Biochemist: The target is a Nudix hydrolase domain-containing protein from Bacillales, with this sequence: MIRKAVGAIIYQQDNYLLVYKSNINTTLGKQTISSAWDFVKGGVEARDADLESALLRELKEETGSTKYRIHKQFERLLSFEFEKSIQEKIGFEKQETTMFLVEFIGKISHLQPVDQEITRVRFVKKHTLVGTLSHDETKSYVSDLWSEL

The starting minibinder is: MVVLTLEEFRPILERQARKWGGGSPRFRLFDIAYIRSYMSPEDAEANERVFDEAEAEALRAEAAQ

Predicted complex (target, then binder):
Amino acid sequence: MIRKAVGAIIYQQDNYLLVYKSNINTTLGKQTISSAWDFVKGGVEARDADLESALLRELKEETGSTKYRIHKQFERLLSFEFEKSIQEKIGFEKQETTMFLVEFIGKISHLQPVDQEITRVRFVKKHTLVGTLSHDETKSYVSDLWSEL
Amino acid sequence: MVVLTLEEFRPILERQARKWGGGSPRFRLFDIAYIRSYMSPEDAEANERVFDEAEAEALRAEAAQ
């Protein structure tokens, strides 16, 4: 099986928005488990009219803002594949994410993580983007699309 | 290094499920593997029992449908 998602490469001028995943609050108080910088991504729900509507909903949920302009949908999907032994164990091969180029047209000071325990937001310069991203598949994806950013 | 109980892991798994649109119990297997993939190798190894317990729980829930 393949899990489907939508995601955004978000920019303002030469700065690119990343979110911080996997901050964990347990019954023993706040703890941080291993964390990762990634793009805004999320699932598509039955109530979503289309992929762009799903993406705008995710952007608001993750960043607290609606001030976005979707410029294009990239032709290449971002694939995250599990190791083969894990694929066989769980019955899922990968997640395929439809990615969009999105401009943030609001004020950076108005952005806030909506889920403070899971997500933080950070703009980074284009030239540090690949080095900041945590997952190798995402780094390769960005490197392949570099001229389109 | 963080070692979780199943009780501590369930809220994490529930937040993951909400973010990705939920679904049937079989999607929990995906969610568990996804969370594991963002852990360091040391943390993932230390929590292998919790992952196995959560997977077994999801498989039982799927079989009961």

Structural biologist: All structures and binding outcomes here are computed rather than measured.

Biochemist: In the first trial, could changing the binder's tyrosine 38 to arginine give a tighter hold on the target?

Structural biologist: Yes, a tighter hold is predicted. In the binder's second helix, Tyr38 lies against the target's Ala36 and hydrogen-bonds to its Asp38. Arginine instead rests on Phe80 and His135 and forms a salt bridge with Glu137, which probably explains the gain. This variant becomes the incumbent, the design to beat.

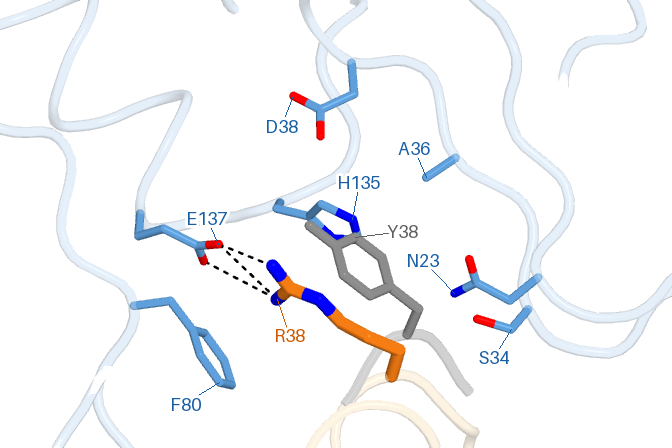
Tyrosine 38 to arginine, with the old side chain gray, the new one orange, and target residues including Phe80, His135 and Glu137 blue. Dashes in these pictures mark polar contacts in a single prediction; the discussion ignores those that don't recur across predictions.

Biochemist: Is the effect of arginine 36 to proline on affinity positive, negative or null?

Structural biologist: Strongly negative, in the prediction. Arg36 sits near the target's like-charged Lys89, so removing it looks attractive, but the variant has no reliable bound pose. Proline lacks a backbone amide hydrogen and probably disrupts the second helix.

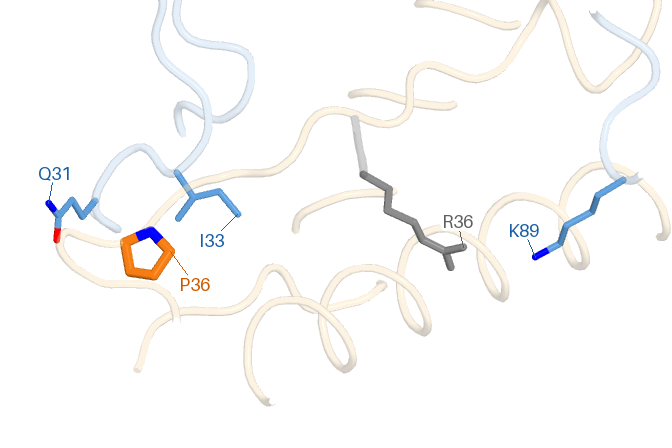
Arginine 36 to proline, laid onto the earlier pose near the target's Gln31, Ile33 and Lys89.

Biochemist: Does the leucine 29 to tyrosine variant retain less affinity than the incumbent?

Structural biologist: Yes, far less is predicted. Leu29, also in the second helix, makes a hydrophobic contact with the target's Ile90. With tyrosine, no convincing complex emerges; perhaps a rigid ring with a polar tip suits that spot poorly.

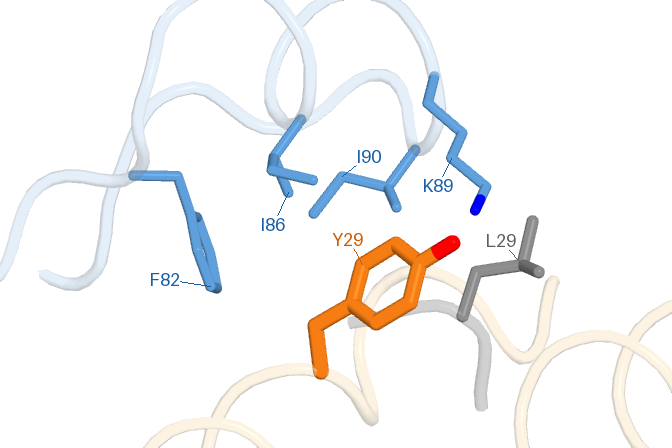
Leucine 29 to tyrosine, superposed on the earlier pose beside the target's Phe82, Ile86, Lys89 and Ile90.

Biochemist: Tell me whether phenylalanine 30 to serine improves affinity.

Structural biologist: No, predicted affinity drops steeply. The binder's Phe30 nestles among the target's Arg3, Phe82, Phe92, Lys94 and Gln95. Small, polar serine presumably leaves that pocket unfilled, though the variant's placement is too uncertain to show it.

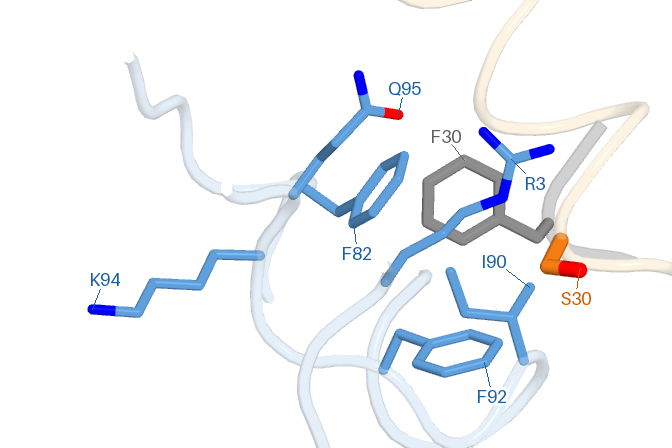
Phenylalanine 30 to serine, with the target's Arg3, Phe82, Phe92, Lys94 and Gln95.

Biochemist: True or false: with arginine 38 to isoleucine, the binder no longer binds as well as the incumbent.

Structural biologist: True, it is predicted to bind less well. Isoleucine touches the target's Ser34, giving up Phe80, His135 and the Glu137 salt bridge. It seems to lack both the reach and the charge for that patch, so arginine stays.

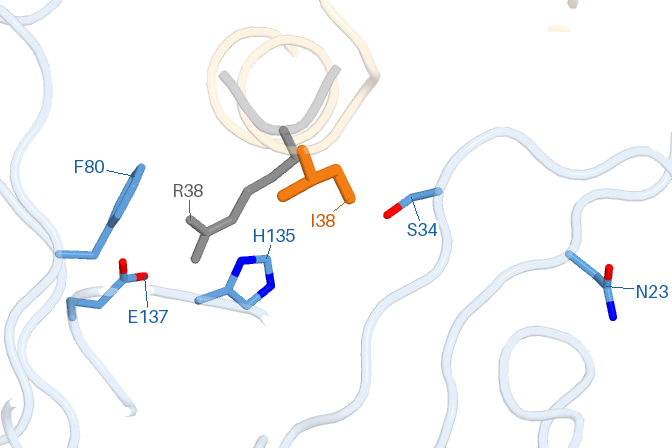
Arginine 38 to isoleucine, with the target's Ser34, Phe80, His135 and Glu137.

Biochemist: Could asparagine 47 to glutamine tighten the hold?

Structural biologist: No, the modelled hold is much looser, with no dependable pose. Asn47, in the binder's third helix, only grazes the target's Ile33, and glutamine adds just a methylene. The contacts don't explain so large a loss.

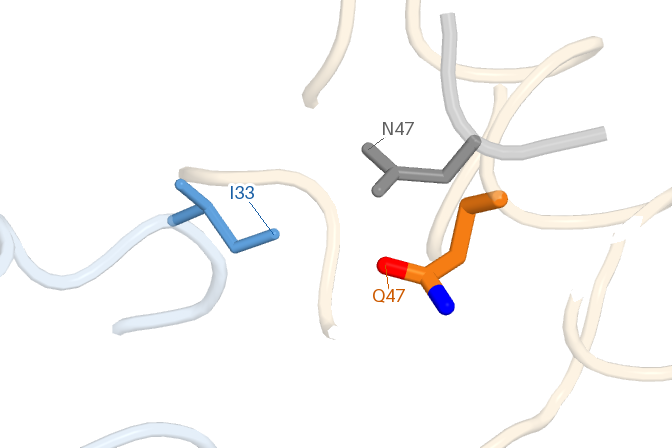
Asparagine 47 to glutamine, placed on the earlier pose next to the target's Ile33.

Biochemist: Is the effect of valine 2 to alanine positive, negative or null?

Structural biologist: Null, as computed. Val2, in the binder's opening loop, leans on the target's Gln31 and Ile33, whereas alanine just brushes Gln31. That peripheral packing appears dispensable, but with nothing gained the incumbent stands.

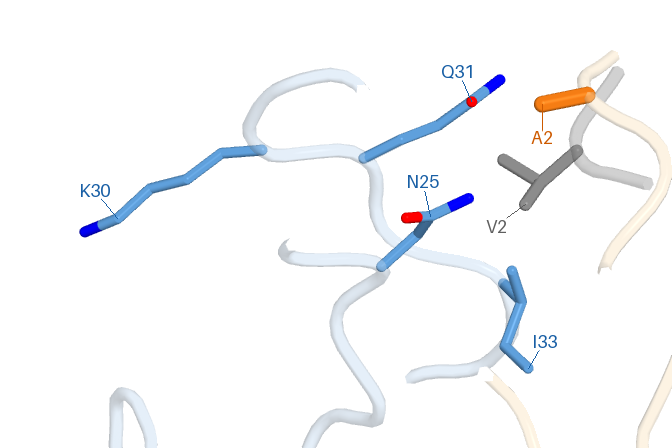
Valine 2 to alanine, near the target's Gln31 and Ile33.

Biochemist: Does the phenylalanine 30 to methionine variant retain less affinity?

Structural biologist: No, it is expected to retain about the same. Methionine keeps the target's Arg3, Phe82, Phe92 and Gln95, trading Lys94 for Ile90. Set beside serine, this suggests the pocket needs hydrophobic bulk, though not necessarily a ring. Phenylalanine stays.

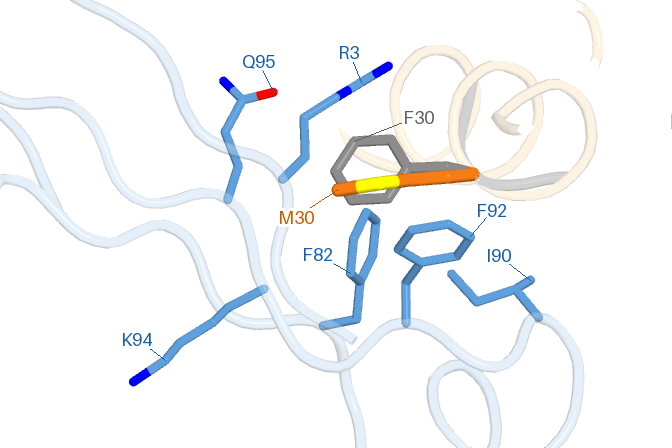
Phenylalanine 30 to methionine, among the target's Arg3, Phe82, Ile90, Phe92 and Gln95.

Biochemist: Does arginine 15 to histidine improve affinity?

Structural biologist: No, predicted affinity is steady. From the first helix, Arg15 hydrogen-bonds to the backbone of the target's Asn23 and forms a salt bridge with Glu117. Histidine instead hydrogen-bonds to Asp115 and lies against Gln116 and Glu117. One set of contacts apparently offsets the other, and the replacement isn't kept.

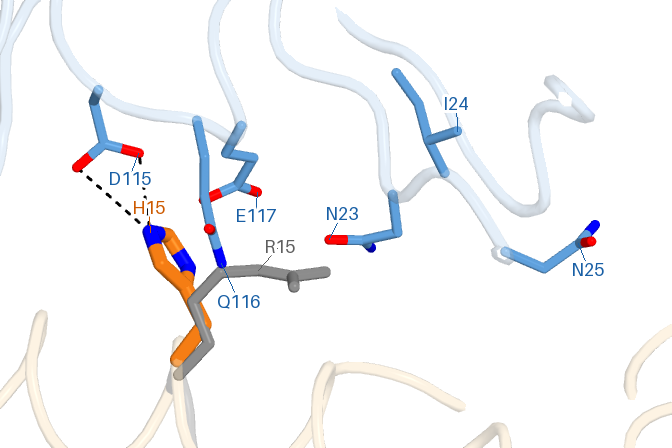
Arginine 15 to histidine, with the target's Asn23, Asp115, Gln116 and Glu117.

Biochemist: True or false: with isoleucine 12 to phenylalanine, the binder no longer binds as well.

Structural biologist: False; it is predicted to bind better. Both side chains reach from the first helix to the target's Ile24, and the larger ring may cover it more fully. Elsewhere, the binder's Glu8 gains contact with the target's Thr26, and the binder's Tyr34 with Phe82, so the benefit may be partly indirect. Phe12 joins Arg38 in the incumbent.

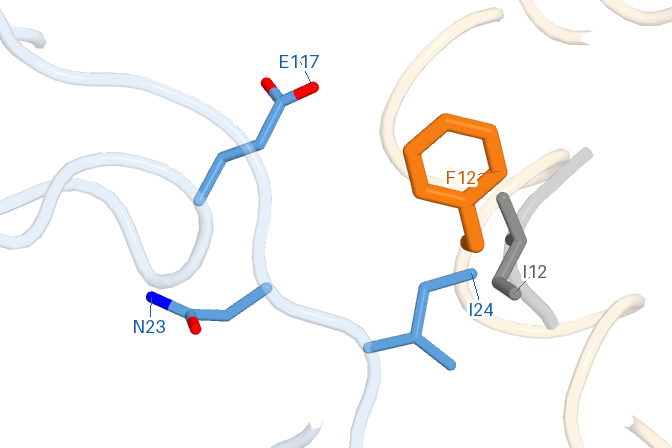
Isoleucine 12 to phenylalanine, beside the target's Asn23, Ile24 and Glu117.

Biochemist: Could arginine 38 to methionine give a tighter hold?

Structural biologist: No, the prediction is a looser hold. Methionine still reaches the target's His135 but loses Phe80 and the Glu137 salt bridge. Tyrosine, isoleucine and methionine all trail arginine, suggesting that positive charge matters here along with length.

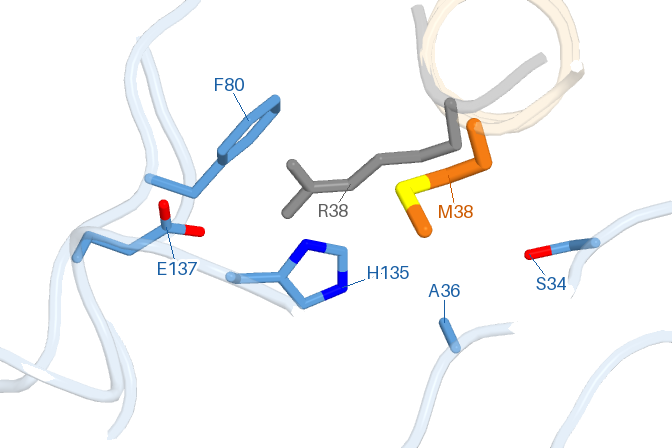
Arginine 38 to methionine, with the target's Phe80, His135 and Glu137.

Biochemist: Is the effect of tryptophan 20 to asparagine positive, negative or null?

Structural biologist: Negative by a wide margin, as modelled. Trp20, in the first helix, lies against the target's Arg3, Ala5, Lys41, Gly42 and Gln95. Asn20 makes only a hydrogen bond to Arg3, involving the backbone, which probably cannot repay the loss of a broad ring's packing.

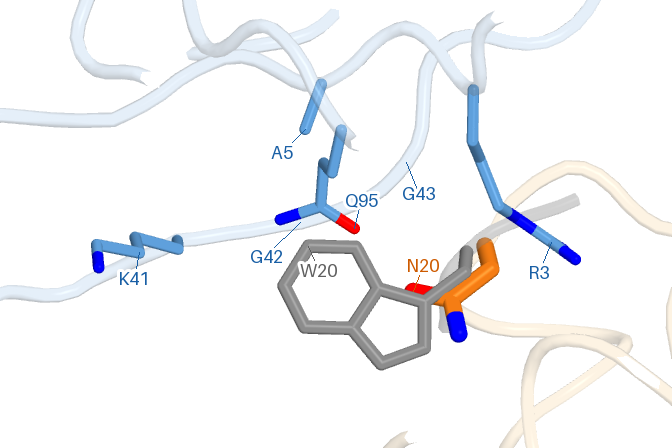
Tryptophan 20 to asparagine, with the target's Arg3, Ala5, Lys41, Gly42 and Gln95.

Biochemist: Does the tryptophan 20 to tyrosine variant retain less affinity than the incumbent?

Structural biologist: No, it is predicted to hold more. Tyrosine keeps the target's Arg3, Ala5 and Gly42, gives up Lys41 and Gln95, and adds Gly43. The binder's neighboring Lys19 loses a backbone hydrogen bond to Gly43 but also escapes the target's like-charged Lys21. The site seems to favor a ring, and the smaller one may fit more comfortably. Tyr20 is carried forward.

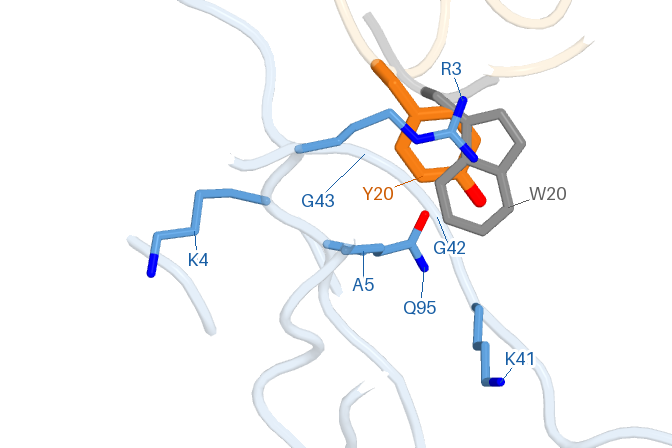
Tryptophan 20 to tyrosine, with the target's Arg3, Ala5, Gly42 and Gly43.

Biochemist: Tell me whether leucine 29 to lysine improves affinity.

Structural biologist: No, computed affinity falls sharply. Lysine still touches the target's Ile90, but brings a charge to a hydrophobic contact near the target's Lys89. The binder's Arg26 and Phe27 also lose their respective contacts with Phe92 and Met1. Taken with the tyrosine result, this suggests a compact, nonpolar side chain suits the position.

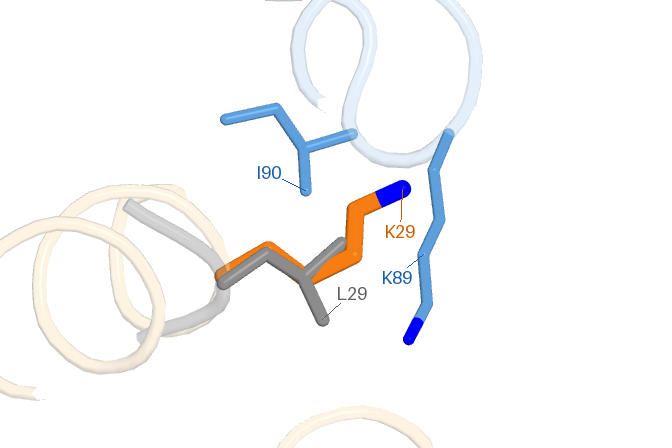
Leucine 29 to lysine, beside the target's Lys89 and Ile90.

Biochemist: True or false: with lysine 19 to arginine, the binder no longer binds as well.

Structural biologist: True, it is predicted to bind far less well. Lys19 rests on the target's Gly42 and forms salt bridges with Glu58, Glu62 and Asp115. Arginine keeps the last two and adds Glu117, but loses Glu58 and approaches the target's Lys21. The charge is unchanged, so its broader head may simply fit this acidic cluster less well.

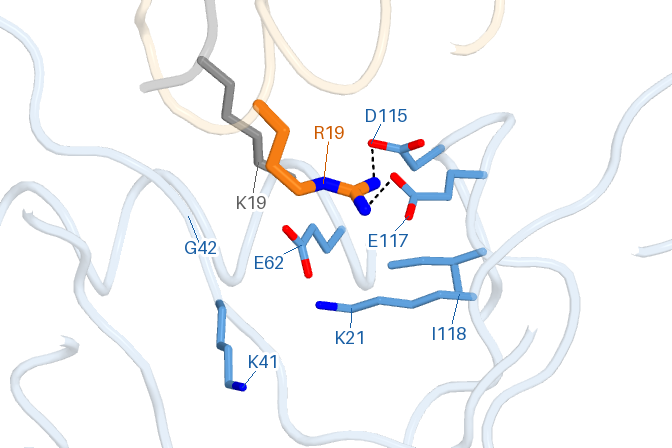
Lysine 19 to arginine, with the target's Lys21, Glu62, Asp115 and Glu117.

Biochemist: Could serine 37 to aspartate tighten the hold?

Structural biologist: No, a far looser hold is expected. Ser37, in the second helix, only skims the target's Phe80, and the variant yields no trustworthy pose. A carboxylate beside that nonpolar ring could be costly, and aspartate is a poor helix former, but both explanations are guesses.

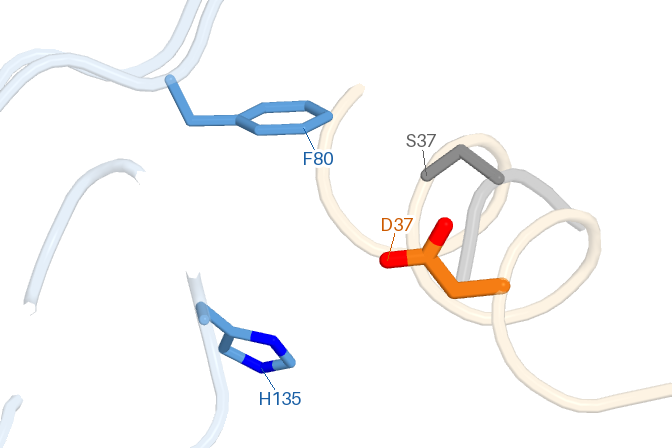
Serine 37 to aspartate, overlaid on the earlier pose near the target's Phe80 and His135.

Biochemist: Is the effect of lysine 19 to glutamine positive, negative or null?

Structural biologist: Strongly negative, by prediction. Glutamine hydrogen-bonds to the target's Glu62 and the backbone of its Lys41, but as a neutral residue it forfeits the salt bridges. Since arginine also fares badly, the cluster appears to need both lysine's charge and its shape.

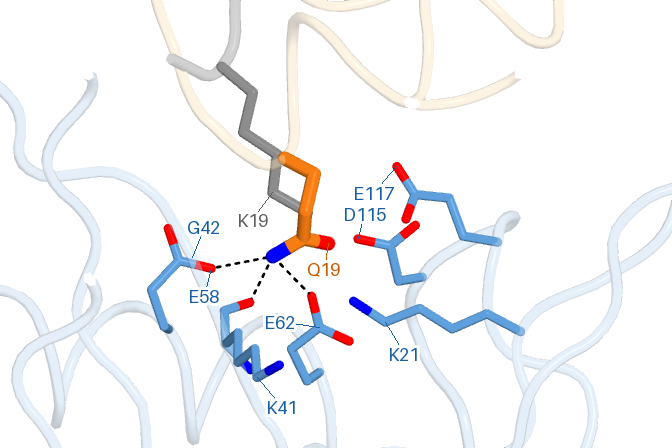
Lysine 19 to glutamine, with the old binder laid onto the new pose among the target's Lys41, Glu58, Glu62 and Asp115.

Biochemist: Does the leucine 4 to phenylalanine variant retain less affinity?

Structural biologist: No, its predicted affinity is about the same. From the opening loop, either side chain lies against the target's Ile24 and Ile33. The extra bulk finds no new partner, and leucine stays.

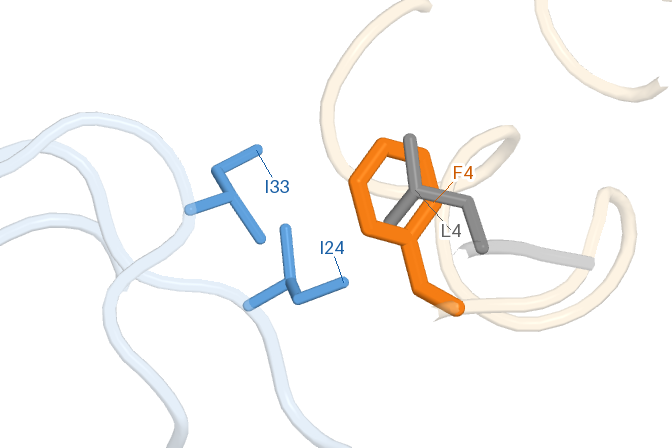
Leucine 4 to phenylalanine, beside the target's Ile24 and Ile33.

Biochemist: Which design comes out best overall?

Structural biologist: The one combining tyrosine 38 to arginine, isoleucine 12 to phenylalanine and tryptophan 20 to tyrosine. It is predicted to bind far better than the start, with a confidently modelled interface. Its sequence is: MVVLTLEEFRPFLERQARKYGGGSPRFRLFDIAYIRSRMSPEDAEANERVFDEAEAEALRAEAAQ

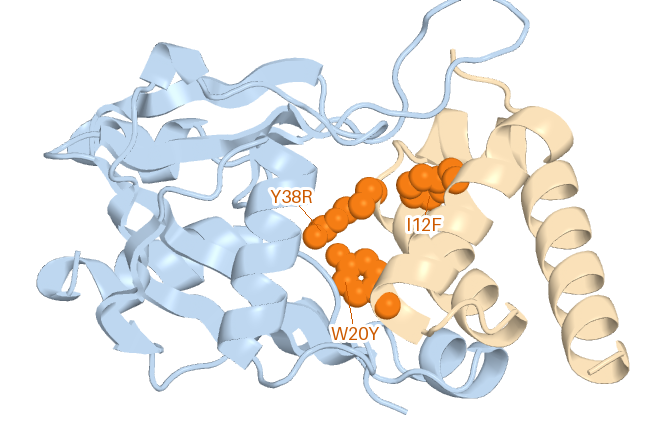
The final complex, with the target pale blue, the binder pale orange, and side chains that differ from the start as orange spheres.

Biochemist: So what does this target want from a binder?

Structural biologist: The predictions favor an interface carried by the first two helices. In the first, they favor lysine at 19 for the target's Glu58, Glu62 and Asp115, an aromatic at 20, preferably tyrosine, against Arg3 and Ala5, and phenylalanine at 12 over Ile24. In the second, they favor leucine at 29 against Ile90, phenylalanine or methionine at 30 beside Phe82 and Phe92, and arginine at 38 for Glu137. Binder positions 2, 4 and 15 tolerate the replacements tried.

They argue against small polar residues at 20 or 30, tyrosine or lysine at 29, uncharged residues at 38, and proline within the second helix. Even conservative replacements of Lys19 look costly, and aspartate at 37 and glutamine at 47 warn that a residue making little contact is not necessarily free to change.